# A helical minibinder for a clostridial Spo0A homolog

The target comes from the stage 0 sporulation protein A homolog of Clostridium, and may represent a single domain of it.

Target sequence: MQERIVIAINNLDVADKLRMVLSNAGYYIVATTKSGNELTRIVRSNDISIVLIGYKLSDMTIMDVYDNIGELTSFLAIVNEQHKAYIQEEVDIFCITSPINNAVLLNSIDMVIQSQRRFGIYKKKIHSLEQKIEDRKFIDKAKGKLMKIEAISEEEAFRYIQKQAMDRRKTIREIADEILDEI

Starting binder, 67 residues: DDYENVDMTGWTEDEKELFRVYAAFLRFLKKRGSLKPKISILKSAMDTEESSGGPAAKAFKILRKEL

Folding the sequences together gives this model.
Amino acid sequence: MQERIVIAINNLDVADKLRMVLSNAGYYIVATTKSGNELTRIVRSNDISIVLIGYKLSDMTIMDVYDNIGELTSFLAIVNEQHKAYIQEEVDIFCITSPINNAVLLNSIDMVIQSQRRFGIYKKKIHSLEQKIEDRKFIDKAKGKLMKIEAISEEEAFRYIQKQAMDRRKTIREIADEILDEI
Amino acid sequence: DDYENVDMTGWTEDEKELFRVYAAFLRFLKKRGSLKPKISILKSAMDTEESSGGPAAKAFKILRKEL
């Protein structure tokens, strides 16, 4: 797999076990750290697919980490049942409990990565559609303004906007915005 | 799941597609089960569509109730 993993676990024995299991399964471990500040720097400087993380790091909790970098990467928390319940009520972090079962670990990593890819696809589609709807709204307003001021048809107004966009190497929306900004 | 049977009469094609994408995303979030407190981005986007006053506004109010 080409997935890039960081291990952010304060317990060195747990971190070493995770490193061995994941490396043997073909994952690429970018780094292992005990520090949330170091983790933050690594995630901001690299494209990290998933962070395997404990509840408490040397300098902060998983909650502080999520606040800092939650939009930049995905997490799999490895925690006790008490912390799992708390985390699941407060933030969008997938959790497994210790002791770690290798099959559960590997399946959970795949599930988190796939879920985050689907989340990203929906966000991108929504953003694209919202932009398209907004653009249509402003283009329609610009056409209406031209039709009224110039006493021309809708078709004529749209063709004017298209021609302006082509001649000036601007988008149709950019031309519409200019028309709407005029007195 | 009232949003599965929304009457889309009078909607533009882009509005229909946006609603279908939001509905699919809501179903995805519900199956995931762990995004409830952090779906504020989705709620904000639905607020924008609800306040637009367009023909789809009622349907986006239905979607919001599922959050």
């Amino acid at each position: 797999m080409q997935e890039r993993i960081v291990i952010a676990i304060n317990n060195l024995d747990v971190a070493d076990k995770l490193r061995m299991v994941l490396s043997n399964a073909g994952y690429y471990i970018v780094a292992t750290t005990k520090s949330g500040n170091e983790l933050t720097r690594i995630v901001r400087s690299n494209d990290i697919s998933i962070v395997l993380i404990g509840y408490k790091l040397s300098d902060m909790t998983i909650m502080d980490v999520y606040d800092n970098i939650g939009e930049l990467t995905s997490f799999l928390a490895i925690v006790n049942e008490q912390h799992k319940a708390y985390i699941q009520e407060e933030v969008d972090i997938f959790c497994i409990t210790s002791p770690i079962n290798n099959a559960v670990l590997l399946n959970s990593i795949d599930m988190v990565i796939q879920s985050q890819r689907r989340f990203g696809i929906y966000k991108k589609k929504i953003h694209s559609l919202e932009q398209k709807i907004e653009d249509r709204k402003f283009i329609d307003k610009a056409k209406g303004k031209l039709m009224k001021i110039e006493a021309i048809s809708e078709e004529e107004a749209f063709r004017y906007i298209q021609k302006q966009a082509m001649d000036r190497r601007k988008t149709i929306r950019e031309i519409a915005d200019e028309i709407l900004d005029e007195i | 799941d009232d949003y599965e049977n929304v009457d889309m009469t009078g909607w533009t094609e882009d509005e229909k597609e946006l609603f279908r994408v939001y509905a699919a995303f809501l179903r995805f979030l519900k199956k995931r089960g762990s995004l409830k407190p952090k779906i504020s981005i989705l709620k904000s986007a639905m607020d924008t569509e609800e306040s637009s006053g367009g023909p789809a506004a009622k349907a986006f109010k239905i979607l919001r109730k599922e959050l």

The starting design lays its first helix along a target helix. Binder residues Leu18, Val21, Ala24, Phe25, Phe28 and Leu29 cover a strip formed largely by the target's Phe119, Tyr122, Ile126 and Leu129. At one end, binder Asp14 pairs with target Lys132; at the other, binder Arg32 and Ser34 reach target Asp92.

All structures and outcomes described here are computed, with each design judged at its predicted interface, and none is measured. Every step makes one replacement in the current lead, the best binder so far.

## Step 1: Ser34Lys

Ser34, in the binder's second helix, hydrogen-bonds to target Asp92. In the Ser34Lys variant, the bond with the target is predicted to be weaker than in the starting design. No reliable pose emerges. Although lysine could pair with aspartate, its long side chain may not fit here.

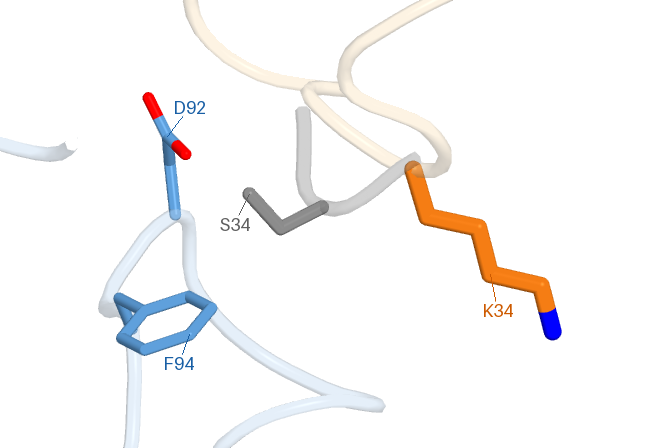
Ser34Lys beside target Asp92 and Phe94, with the old side chain gray, the new one orange and target residues blue. Dashes in these pictures mark polar contacts in a single prediction; the description keeps to bonds found in a majority of the models.

## Step 2: Glu17Leu

Glu17, in the binder's first helix, rests against target Leu129. With Glu17Leu in place, predicted binding falls sharply. The placement of the binder becomes uncertain. Leucine looks a natural partner for leucine, but this stretch of the target is also rich in lysines, which probably favor an acidic neighbor.

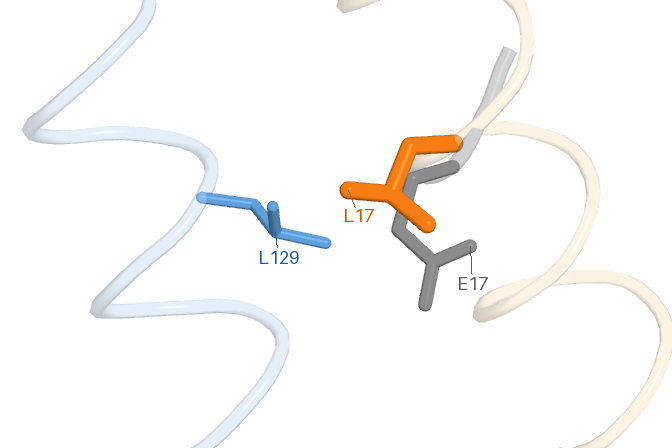
Glu17Leu beside target Leu129.

## Step 3: Ser34Leu

Leucine now takes the place of the serine that bonds to target Asp92. Were the binder to take on Ser34Leu, the expected result would be a loss of binding. Again the model cannot place it with confidence. Lysine and leucine differ in charge but share bulk, suggesting that space is limited.

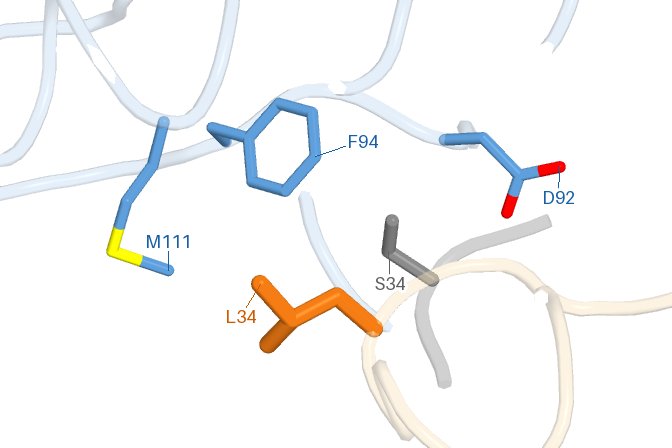
Ser34Leu with target Asp92, Phe94 and Met111.

## Step 4: Leu18Ala

Leu18, in the binder's first helix, sits among target Ile126, Leu129, Glu130 and Ile133. For the Leu18Ala variant, the predicted strength of binding shrinks. The pose is unresolved, but a methyl group probably leaves much of this largely nonpolar patch uncovered.

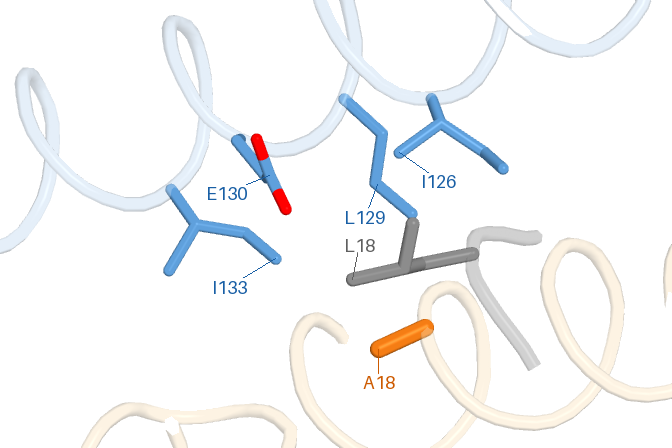
Leu18Ala with target Ile126, Leu129, Glu130 and Ile133.

## Step 5: Glu17Lys

This replacement reverses the charge of the binder residue touching target Leu129. Set against the current lead, Glu17Lys is predicted to bind less well. No dependable arrangement is found; repulsion from the target's nearby lysines is a plausible cause.

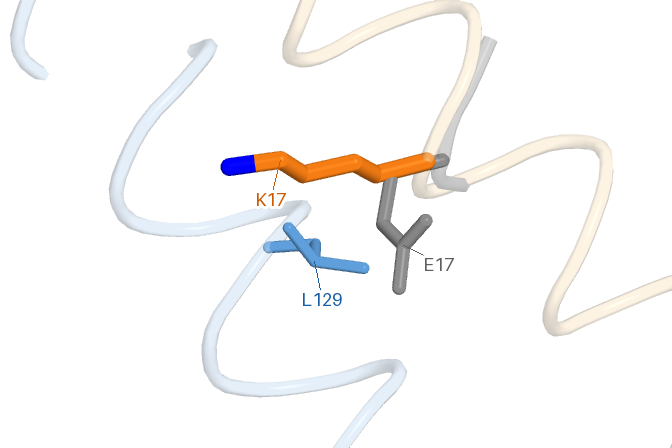
Glu17Lys next to target Leu129.

## Step 6: Leu29Thr

Leu29, late in the binder's first helix, contacts target Phe119. In the Leu29Thr variant, the modelled association is weaker than in the current lead. Its geometry is uncertain. Threonine is shorter, more polar and less suited to a helix, so it probably covers the aromatic ring poorly.

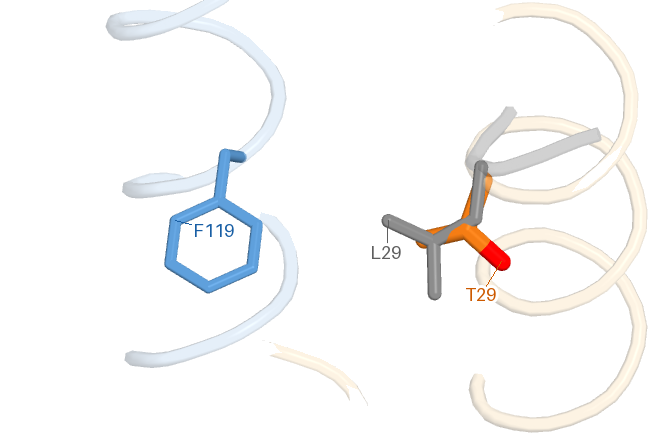
Leu29Thr beside target Phe119.

## Step 7: Glu15Pro

Glu15, early in the binder's first helix, only grazes target Ile133. With Glu15Pro in place, computed binding falls. No convincing pose remains. So marginal a contact hardly explains the loss, but proline restricts the backbone and may distort the start of the helix.

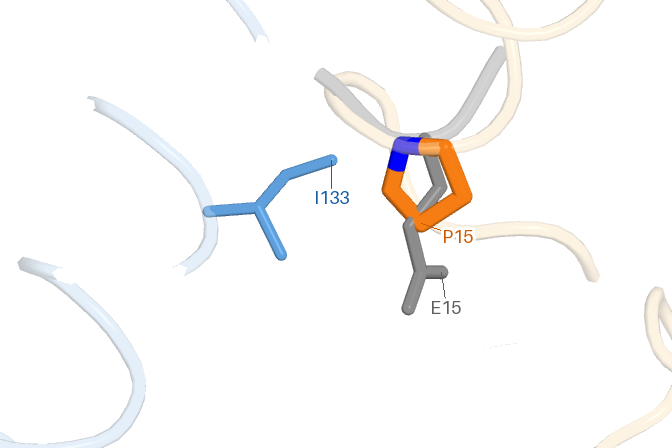
Glu15Pro near target Ile133.

## Step 8: Phe25Asn

Binder Phe25 lies in the middle of the interface, against target Phe119, Tyr122 and Ile126. Adopting Phe25Asn would bring a large predicted loss of binding. The complex is no longer well defined. A small polar amide presumably cannot replace a broad ring among these hydrophobic side chains.

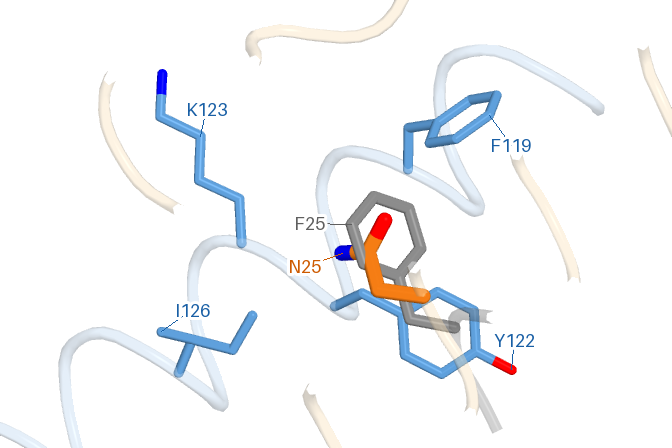
Phe25Asn with target Phe119, Tyr122, Lys123 and Ile126.

## Step 9: Phe28Val

One helical turn farther on, binder Phe28 meets target Ser115, Arg118, Phe119 and Tyr122. For the Phe28Val variant, the expected strength of binding shrinks greatly. The model settles on no trustworthy pose. Valine is still hydrophobic, so the missing property is probably the ring's reach and flat surface.

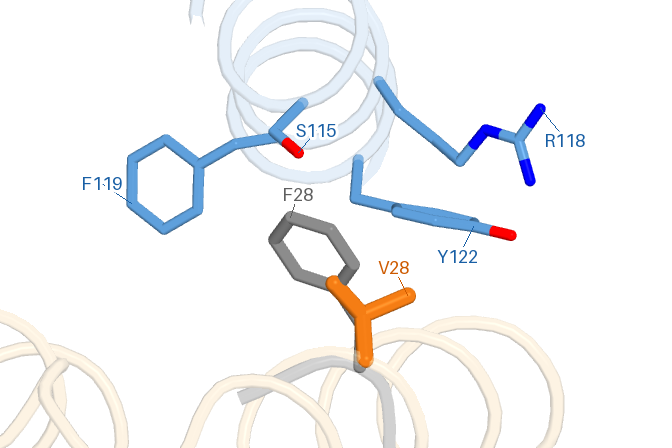
Phe28Val with target Ser115, Arg118, Phe119 and Tyr122.

## Step 10: Val21His

Val21, in the binder's first helix, nestles against target Lys125, Ile126 and Leu129. Compared with the current lead, Val21His is predicted to bind far less well. Its position on the target is doubtful. A larger, polar ring may crowd the spot where the two helices meet.

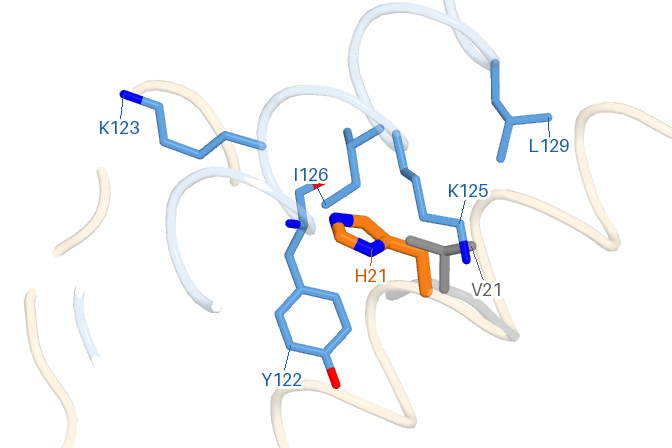
Val21His laid onto the earlier pose, with target Tyr122, Lys123, Lys125, Ile126 and Leu129.

## Step 11: Ser34Ala

Alanine removes the hydroxyl of binder Ser34, which hydrogen-bonds to target Asp92. In the Ser34Ala variant, the predicted bond with the target is stronger, and this design becomes the current lead.

Ala34 makes no lasting target contact. Elsewhere, binder Glu17 gains packing and a salt bridge with target Lys125, while binder Val21 leaves target Leu129. The serine's hydrogen bond thus appears dispensable. Alanine may help by favoring the helix without the bulk of lysine or leucine.

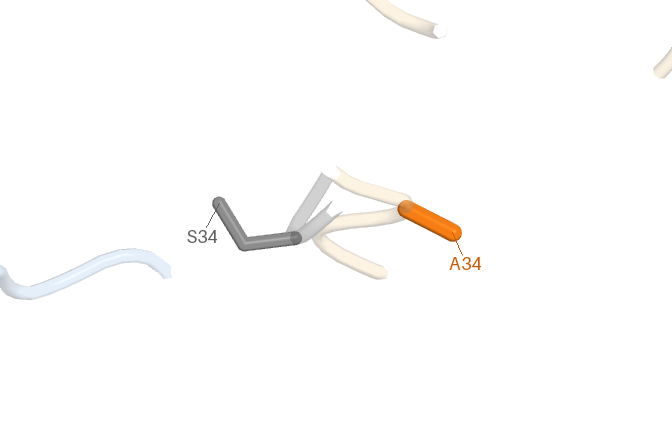
Ser34Ala with the old binder laid onto the new pose, and no target residue close enough to draw.

## Step 12: Glu15Ser

In the current lead, binder Glu15 lies against target Ile133. With Glu15Ser in place, predicted binding rises, and the replacement is carried forward alongside Ser34Ala.

Ser15 has no consistent target partner, and the pose shifts. Binder Glu17 trades target Lys125 for a salt bridge with Lys132. Binder Val21 regains target Leu129, Leu35 reaches target Glu89, and Leu18 loses target Ile126. The benefit seems indirect: serine may let the helix resettle without proline's backbone constraint.

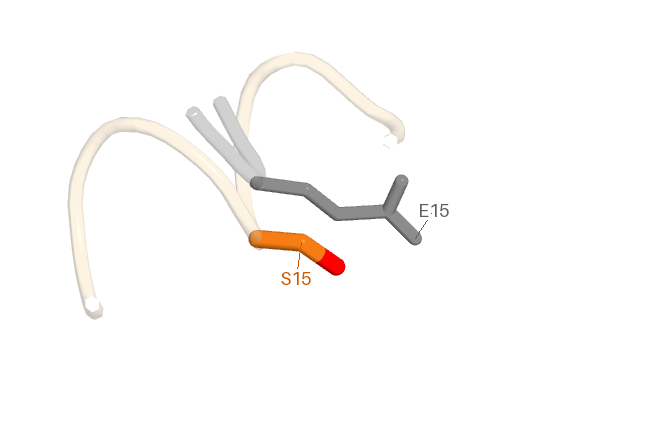
Glu15Ser with the old binder laid onto the new pose, and no target residue near enough to show.

## Step 13: Leu18Val

Binder Leu18 now touches target Leu129, Glu130 and Ile133. Were the binder to take on Leu18Val, the modelled result would be a severe loss of binding.

Val18 keeps Leu129 and Ile133 but misses Glu130. That glutamate also loses hydrogen bonds involving the backbone at binder Ser44 and Met46, although Ser44 forms a different one to it. As with alanine, a shorter side chain seems unable to fill the site.

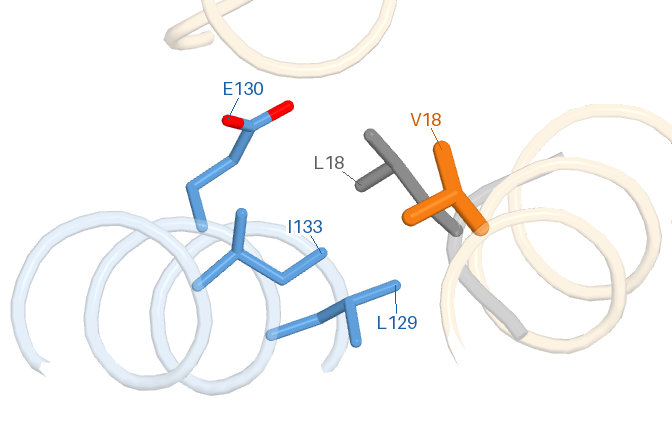
Leu18Val with target Leu129, Glu130 and Ile133.

## Step 14: Glu17Arg

Binder Glu17 currently lies on target Leu129 and pairs with Lys132. For the Glu17Arg variant, the computed strength of binding drops steeply. No credible pose results. Arginine would turn an attraction into a repulsion, and all three replacements here point to the value of the negative charge.

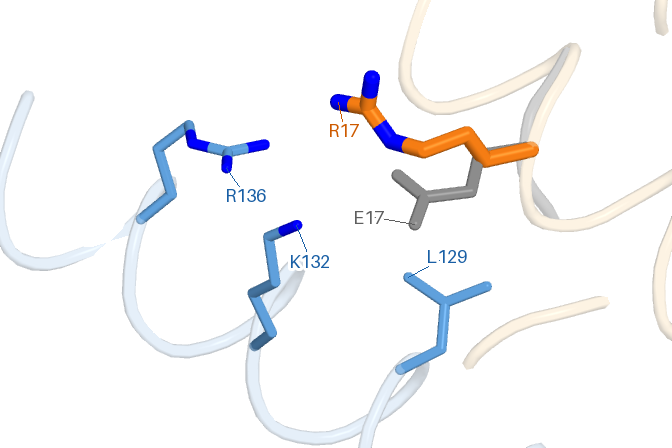
Glu17Arg laid onto the earlier pose, with target Leu129, Lys132 and Arg136.

## Step 15: Lys38His

Lys38, in the binder's second helix, contacts target Tyr66 and Glu71, forms a salt bridge with Asp67, and makes backbone hydrogen bonds with Tyr66 and Asp67. Relative to the current lead, Lys38His is predicted to bind better, and it is kept.

The pose shifts, and His38 instead hydrogen-bonds to target Asp92 while packing against it and Phe119. Binder Asp14 pairs with target Lys132, and Glu17 returns to Lys125; the Val21–Leu129 and Leu35–Glu89 contacts disappear. Histidine probably suits this site because its ring serves both an acidic and an aromatic neighbor.

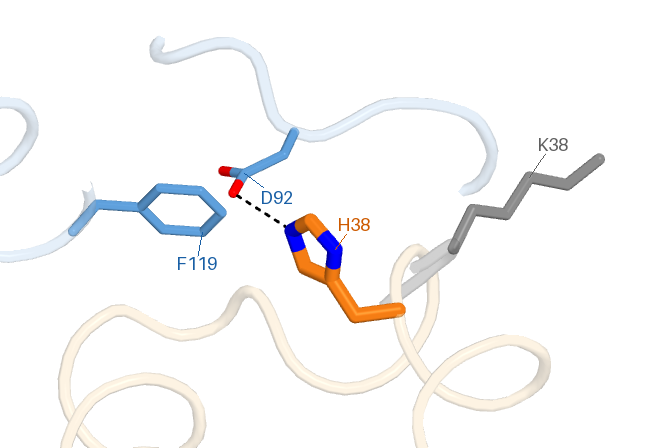
Lys38His with the old binder laid onto the new pose, beside target Asp92 and Phe119.

## The resulting design

The best design is Glu15Ser/Ser34Ala/Lys38His. It has a confidently modelled interface and is predicted to bind far better than the starting design.

Final sequence: DDYENVDMTGWTEDSKELFRVYAAFLRFLKKRGALKPHISILKSAMDTEESSGGPAAKAFKILRKEL

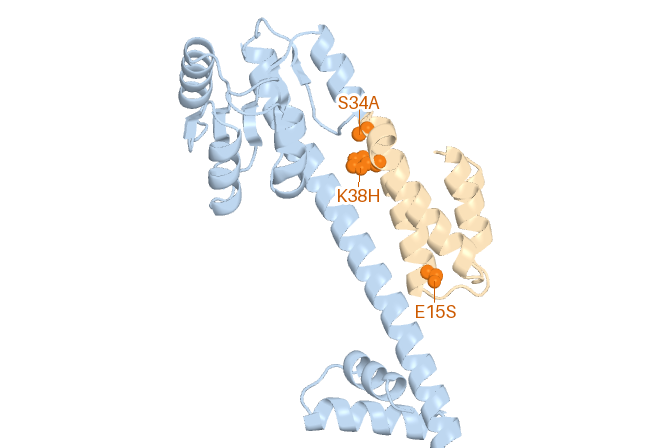
The whole final complex, with the target pale blue, the binder pale orange and the changed side chains as orange spheres.

## What this target wants from a binder

The predictions favor a hydrophobic helix face along the target strip from Phe119 to Ile133. On the binder, that means large aromatic rings at 25 and 28, full-length leucines at 18 and 29, and a compact nonpolar residue at 21. Shortening the first four or placing histidine at 21 is disfavored.

They also favor an acid at binder position 17, within reach of target Lys125 or Lys132, and histidine at 38, between target Asp92 and Phe119. The salt bridges from binder Asp14 to target Lys132 and from binder Arg32 to target Asp92 appear in both the starting and final models, though neither binder residue was varied.

At the margins, small residues do best: serine at 15 and alanine at 34. The models advise against proline at 15, bulk at 34, and a hydrophobic or positive side chain at 17.